# Mutating a helical minibinder against a DNA-binding protein

The target was a DNA-binding protein, or possibly one domain of it. Its site spanned two helices and neighboring loops, with a hydrophobic patch bordered by charged residues.

Target sequence: MSGNVWMFSDEIDDEDLEFMSHDYVTYNMACEYYRLGIKPVVCMAHEAGAVYKIRKKVLIRRSIFEAYLREQRKI

Starting binder, 83 residues: PPIRFSPAELEVEREYAFALIRFLRERGRISDEQFARAERAKRSDAFIQRFASAREPLRRAEGGKPLSADQLANLLFLAMEQQ

Computed backbone of the complex, before any changes:
Amino acid sequence: MSGNVWMFSDEIDDEDLEFMSHDYVTYNMACEYYRLGIKPVVCMAHEAGAVYKIRKKVLIRRSIFEAYLREQRKI
Amino acid sequence: PPIRFSPAELEVEREYAFALIRFLRERGRISDEQFARAERAKRSDAFIQRFASAREPLRRAEGGKPLSADQLANLLFLAMEQQ
Repeated sequence: MSGNVWMFSDEIDDEDLEFMSHDYVTYNMACEYYRLGIKPVVCMAHEAGAVYKIRKKVLIRRSIFEAYLREQRKI
Repeated sequence: PPIRFSPAELEVEREYAFALIRFLRERGRISDEQFARAERAKRSDAFIQRFASAREPLRRAEGGKPLSADQLANLLFLAMEQQ
């Protein structure tokens, strides 16, 4: 175990696969999956350069956000 | 042309491929030979790029629904065949 937010065990389930299948996720989806508050998610997504406006929605590009989390090794 | 992924993003997607391959083997959904082929293929950036960029077009074709493990497996092996 590390202190990383990305806590993939040796076992992955359907919820992990469902989340991983999204190129873009909402702030709420990220909060729920990573178990983080909205303020940290918004701050980290902006710092990572992962915030995208697509049509009328503000979304997080998942791969960029997760790459950022790995660099931090924490929330 | 599909979505471009940076090197850092490709590493995230490679770890997804690792997890998916293990998930499929653990559930008996692929043979040992398929597992070995997938393990070798996941080291290829070109393969990971093809796999990762195929998800959104498939989701759109399926009405925007989340993809199942079987659908992801199909994408994985299709991406390997395009080498």

The binder's first helix lay across target Trp6, Ile12, Leu17 and Met20 and the stretch from Arg61 to Arg70, while its third helix faced target Ser21 and Asp23. All structures and binding outcomes here were computed by a model, and none was measured experimentally.

## 1. Tyr16 to Arg

Binder Tyr16, in the first helix, packed against target Met20 and Arg62 and hydrogen-bonded to Arg62 and Glu66. The Arg mutant was predicted to bind better and became the incumbent. Arg16 kept both packing partners, reached target Trp6 and formed a salt bridge with Glu66. These gains probably outweighed the nearby positive charge of Arg62 and a lost bridge between binder Arg55 and target Asp23.

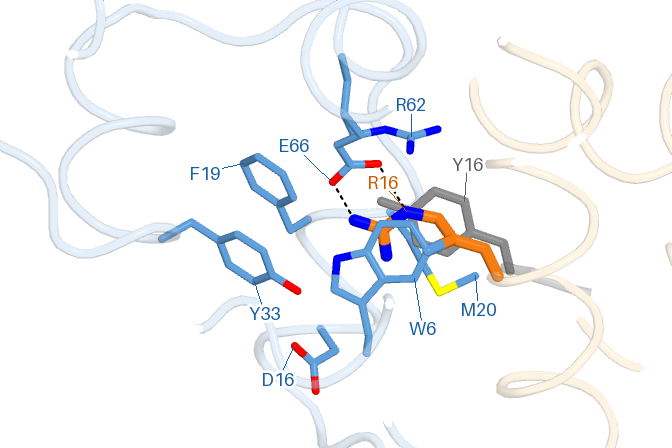
Tyr16 to Arg, with the old side chain gray, the new one orange, and target residues including Trp6, Met20, Arg62 and Glu66 blue. Only one of the repeated predictions is pictured each time, with dashes for its possible hydrogen bonds; some don't hold up in repeat predictions, and the text doesn't count them.

## 2. Val12 to Leu and Arg60 to Gln

Binder Val12 sat against target Glu66 and Ala67, and Arg60, in the third helix, lay near target Arg55. The pair was computed to be strongly unfavorable. The binder shifted, and neither new residue held a contact. Leucine may have been too bulky, although neither mutation was tested alone.

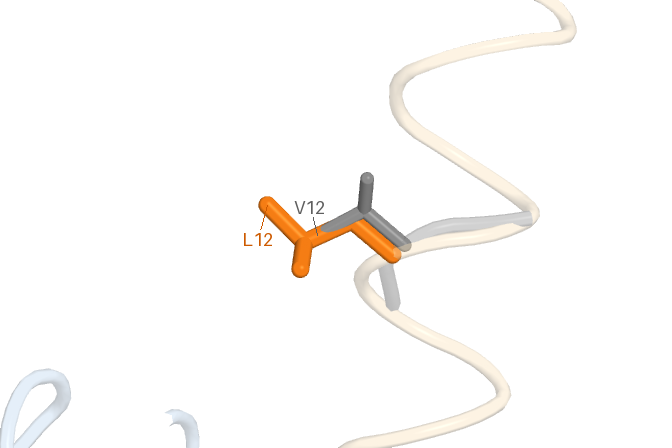
Val12 to Leu, with the old binder superposed on the new pose and no target residue near enough to draw.

## 3. Phe23 to Leu and Leu67 to Asp

Binder Phe23, in the first helix, covered target Ile12 and Leu17; loop residue Leu67 had no consistent partner. This mutant was predicted to bind far worse. It could not be placed reliably on the target, leaving no contacts to explain the loss.

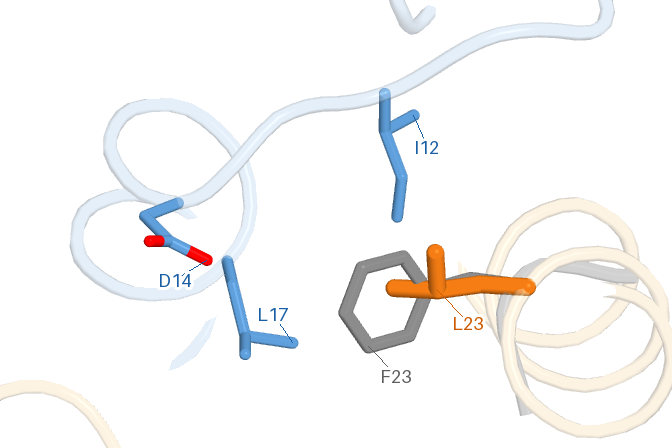
Phe23 to Leu, overlaid on the incumbent's pose beside target Ile12, Asp14 and Leu17.

## 4. Phe23 to Tyr, Glu56 to Phe and Leu67 to Phe

The same two binder positions changed along with Glu56, a third-helix residue that touched target Asp23 and hydrogen-bonded to its backbone. Predicted binding was much worse, with no dependable pose. Losing that hydrogen bond was one possible cause among several.

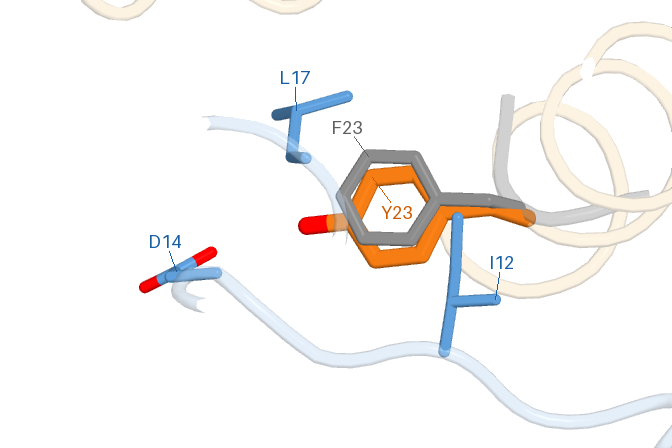
Phe23 to Tyr, overlaid on the incumbent's pose near target Ile12, Asp14 and Leu17.

## 5. Glu56 to Arg

In making its hydrogen bond, binder Glu56 brought a negative charge close to target Asp23. Reversing that charge was computed to be highly unfavorable, and the binder's placement became uncertain. The backbone contact may have mattered more than the repulsion, or arginine may have been repelled by neighboring binder Arg55.

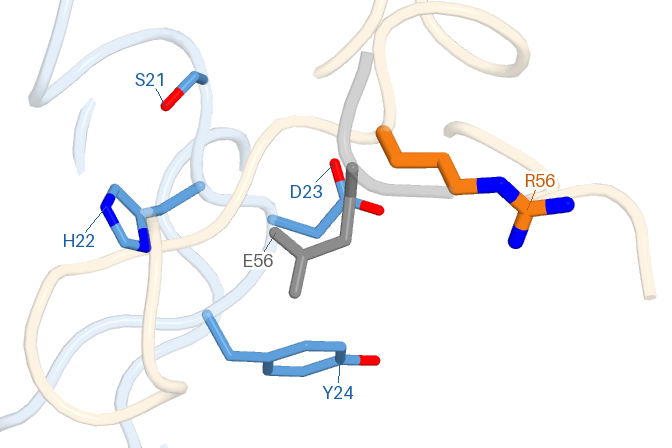
Glu56 to Arg, superposed on the incumbent's pose by target Ser21, His22, Asp23 and Tyr24.

## 6. Glu13 to Phe and Leu20 to Ile

In the binder's first helix, Glu13 formed a salt bridge with target Arg62, close to Glu66, and Leu20 touched target Met20. The mutant was predicted to bind much worse. It adopted a different pose, in which Ile20 met target Leu17 and Phe13 found no lasting partner. The missing salt bridge was a plausible cause.

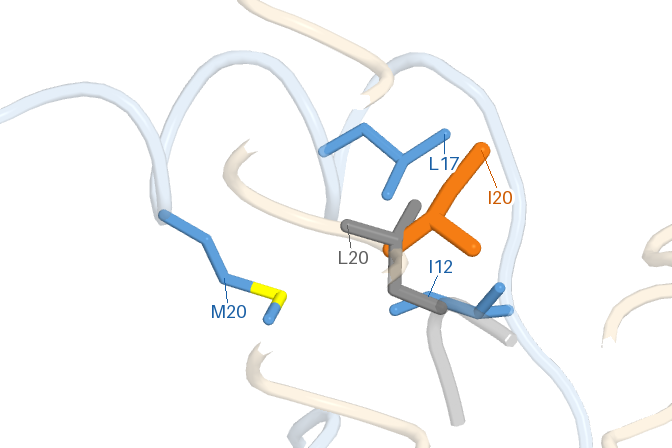
Leu20 to Ile, with target Ile12, Leu17 and Met20.

## 7. Ile3 to Met, Arg55 to Gln and Leu67 to Gln

Ile3, in the binder's opening loop, rested on target Asp23 and Arg61. Binder Arg55 lay near target Arg62, while Leu67 made no regular contact. The combination was computed to be very unfavorable and gave no trustworthy pose. Any relief of charge repulsion was apparently outweighed.

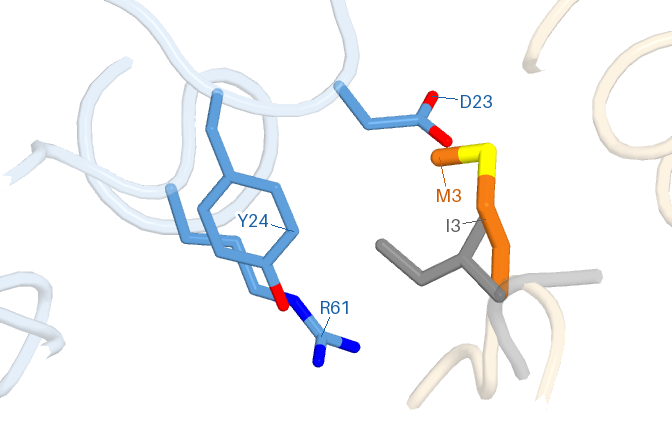
Ile3 to Met, laid over the incumbent's pose with target Asp23, Tyr24 and Arg61.

## 8. Arg16 to Glu, Ala38 to Gly and Arg55 to Tyr

Binder Arg16 paired with target Glu66 amid Trp6, Met20 and Arg62. Binder Arg55 also neighbored Arg62, and Ala38, in the second helix, had no stable contact. Predicted binding fell sharply, and the pose was unresolved. Glu16 would probably repel target Glu66, though glycine could also have destabilized its helix.

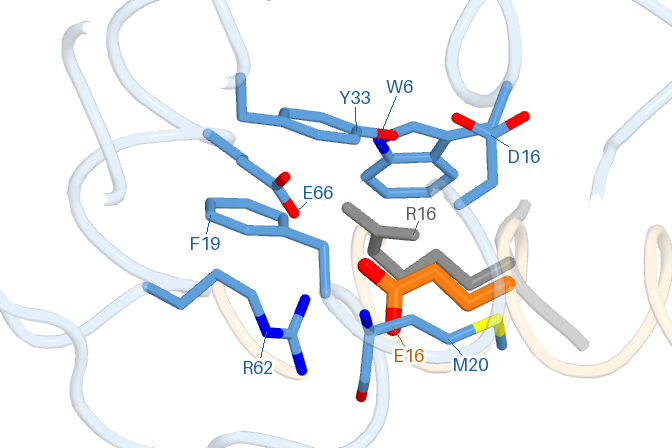
Arg16 to Glu, overlaid on the incumbent's pose among target Trp6, Met20, Arg62 and Glu66.

## 9. Arg27 to Phe, Arg55 to Lys and Glu56 to Lys

Binder Arg27 only grazed target Asp14, while Arg55 and Glu56 faced target Arg62 and Asp23, respectively. This mutant was predicted to bind far worse and had no reliable placement. Charge reversal at 56 might have sufficed, as in mutant 5.

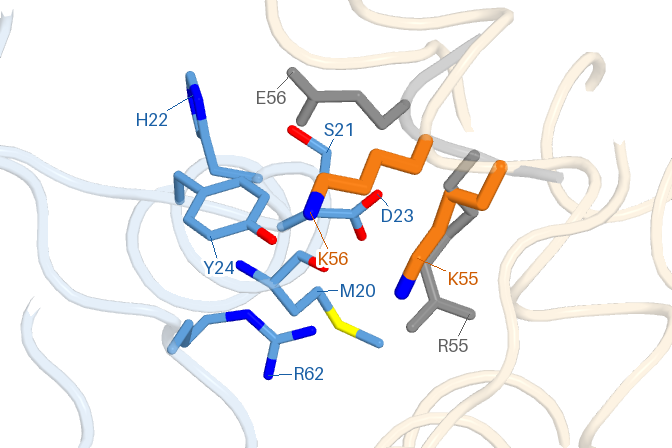
Arg55 to Lys and Glu56 to Lys, superposed on the incumbent's pose near target Ser21, Asp23 and Arg62.

## 10. Glu9 to Gln

Binder Glu9, early in the first helix, made a salt bridge to target Arg61, hydrogen-bonded to Ser63 and packed against Ser63 and Ile64. The amide was computed to be strongly unfavorable, leaving the pose uncertain. Since glutamine has nearly the same shape, the charge was probably what mattered.

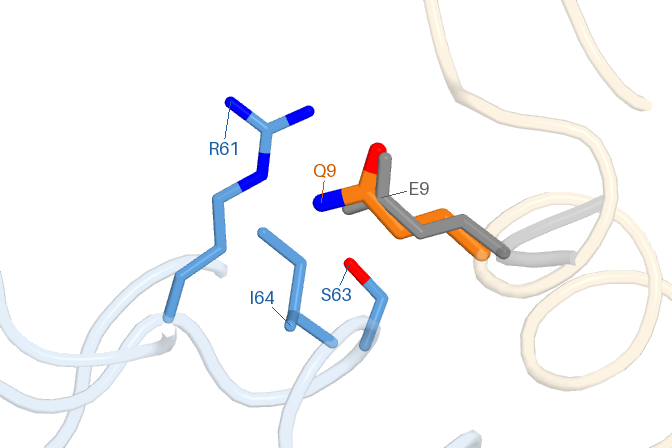
Glu9 to Gln, laid over the incumbent's pose with target Arg61, Ser63 and Ile64.

## 11. Glu56 to Asn

Binder Glu56, bonded to the backbone of target Asp23, gave way to a shorter, neutral residue. The mutant was predicted to bind much worse, without a dependable pose. Together with mutant 5, this suggested that losing glutamate was itself costly, even with no positive residue put in its place.

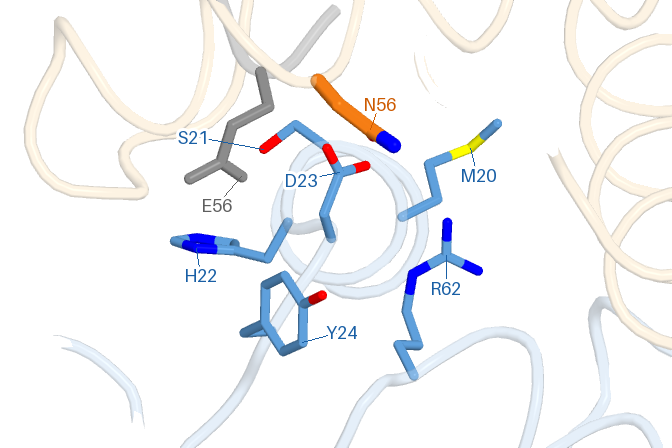
Glu56 to Asn, overlaid on the incumbent's pose near target His22, Asp23 and Arg62.

## 12. Phe5 to Arg and Leu72 to Met

Binder loop residue Phe5 leaned on target Ser63, and Leu72, in the fourth helix, on target Leu17. The pair was computed to be very unfavorable, and no convincing pose emerged. Arg5 might have been repelled by target Arg61, but the two effects could not be separated.

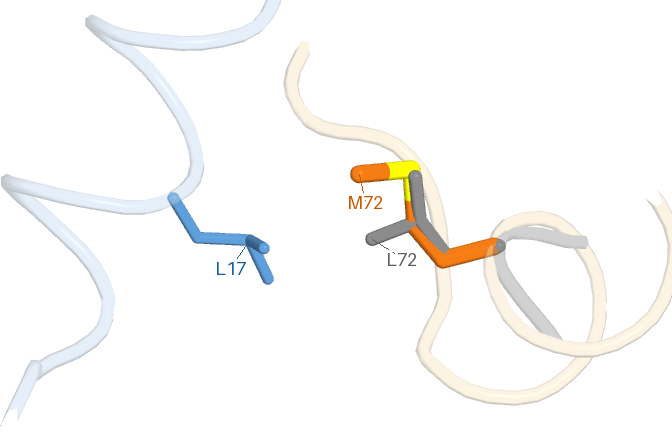
Leu72 to Met, superposed on the incumbent's pose beside target Leu17.

## 13. Arg4 to His, Val12 to Ala and Glu56 to Tyr

Binder Arg4 made a backbone hydrogen bond with target Arg61, Val12 touched target Glu66 and Ala67, and Glu56 engaged target Asp23. Predicted binding was far worse and the placement unreliable. That fitted the other replacements of Glu56, although reduced packing at 12 could have contributed.

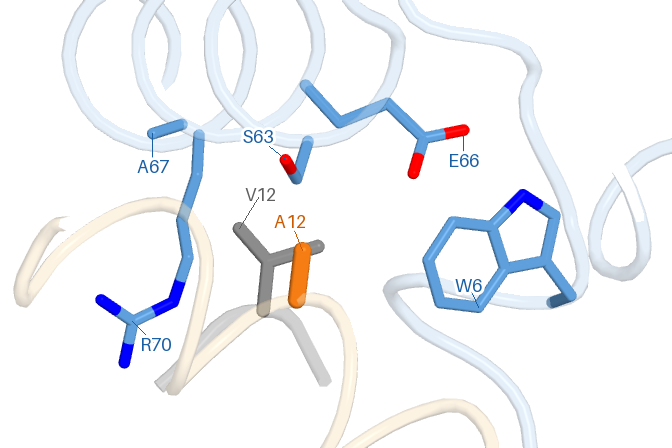
Val12 to Ala, laid over the incumbent's pose with target Trp6, Glu66 and Ala67.

## 14. Leu20 to Ile and Leu72 to Phe

Binder Leu20 and Leu72 contacted target Met20 and Leu17, respectively. The mutant was predicted to bind better and became the incumbent. Ile20 touched target Ile12, Leu17 and Met20, while Phe72 stayed on Leu17. Fuller coverage of the hydrophobic patch probably helped, though neither mutation could be credited alone. Tolerance of Ile20 here also pointed toward Glu13 to Phe as the trouble in mutant 6.

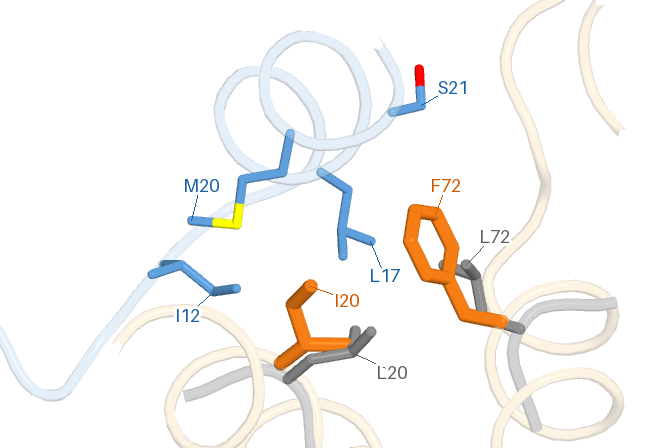
Leu20 to Ile and Leu72 to Phe, with target Ile12, Leu17, Met20 and Ser21.

## 15. Arg16 to Met, Phe23 to Ser and Asp70 to Ser

Binder Arg16 now touched target Trp6 and Met20, hydrogen-bonded to Tyr33 and paired with Glu66, still near Arg62. Binder Phe23 covered target Ile12, Asp13 and Leu17; Asp70, in the fourth helix, had no persistent partner. The combination was computed to be favorable, and all three mutations were carried forward.

Met16 packed against target Trp6, Met20 and Arg62 without charge repulsion. Binder Ser23 and Arg27 both hydrogen-bonded to the backbone of target Ile12, while Ser70 remained unengaged. Together these changes may have offset the lost salt bridges, including one between binder Arg22 and target Asp10.

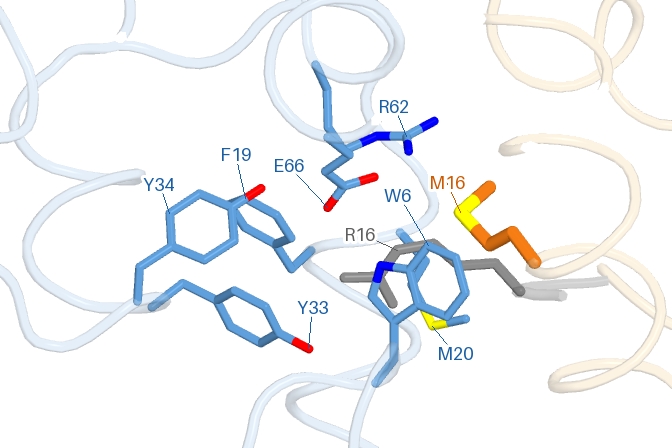
Arg16 to Met, among target Trp6, Met20, Tyr33, Arg62 and Glu66.

## 16. Val12 to Pro

Binder Val12 was nestled against target Trp6, Glu66 and Ala67. The proline mutant was predicted to bind worse, so the incumbent stayed. Pro12 kept only the Ala67 contact and, lacking a backbone amide hydrogen, probably disturbed the first helix.

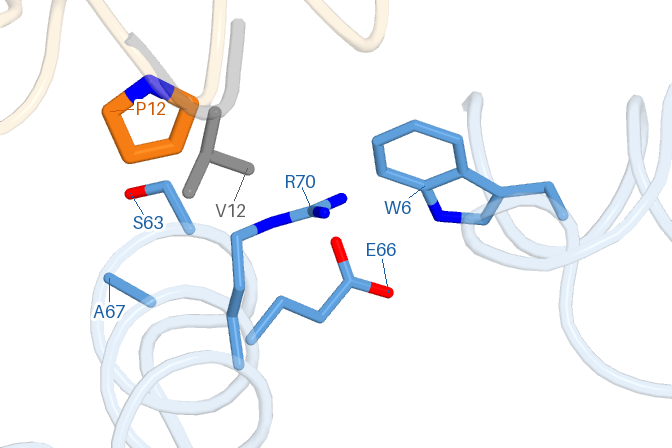
Val12 to Pro, with target Trp6, Glu66 and Ala67.

## The final design and what the target favors

Mutant 15 was the best overall and was predicted to bind far better than the start. It carried Tyr16 to Met, Leu20 to Ile, Phe23 to Ser, Asp70 to Ser and Leu72 to Phe.

Final sequence: PPIRFSPAELEVEREMAFAIIRSLRERGRISDEQFARAERAKRSDAFIQRFASAREPLRRAEGGKPLSASQFANLLFLAMEQQ

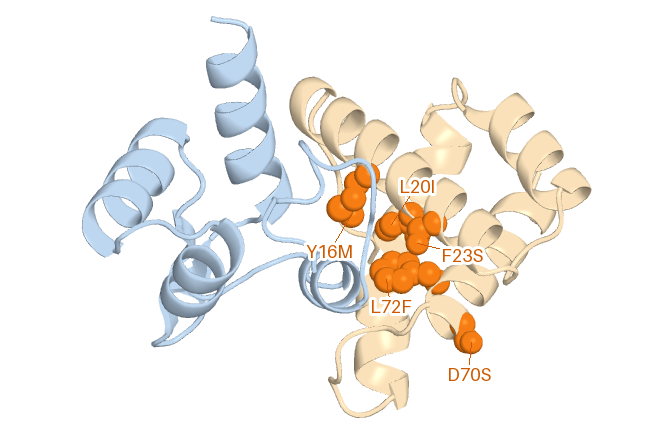
The final complex, with the target pale blue, the binder pale orange and side chains differing from the start as orange spheres.

The predictions favored an interface carried mainly by the binder's first helix. Its Glu9, Glu13 and Glu15 paired with target Arg61, Arg62 and Arg70, with the firmest evidence for Glu9. Compact Val12, a long side chain at 16, and hydrophobic Ile20 and Phe72 covered the target's nonpolar surface. Serine at 23 suited the backbone of target Ile12, though the preferences at 20, 23 and 72, and for methionine at 16, came from combined mutations.

The predictions also favored keeping binder Glu56 despite its acidic neighbor on the target, for reasons that remained uncertain, since its hydrogen bond was absent from the final model. They argued against replacing Glu9 or Glu56, against proline at 12 and, less directly, against resizing Val12, removing the acid at 13 or introducing one at 16.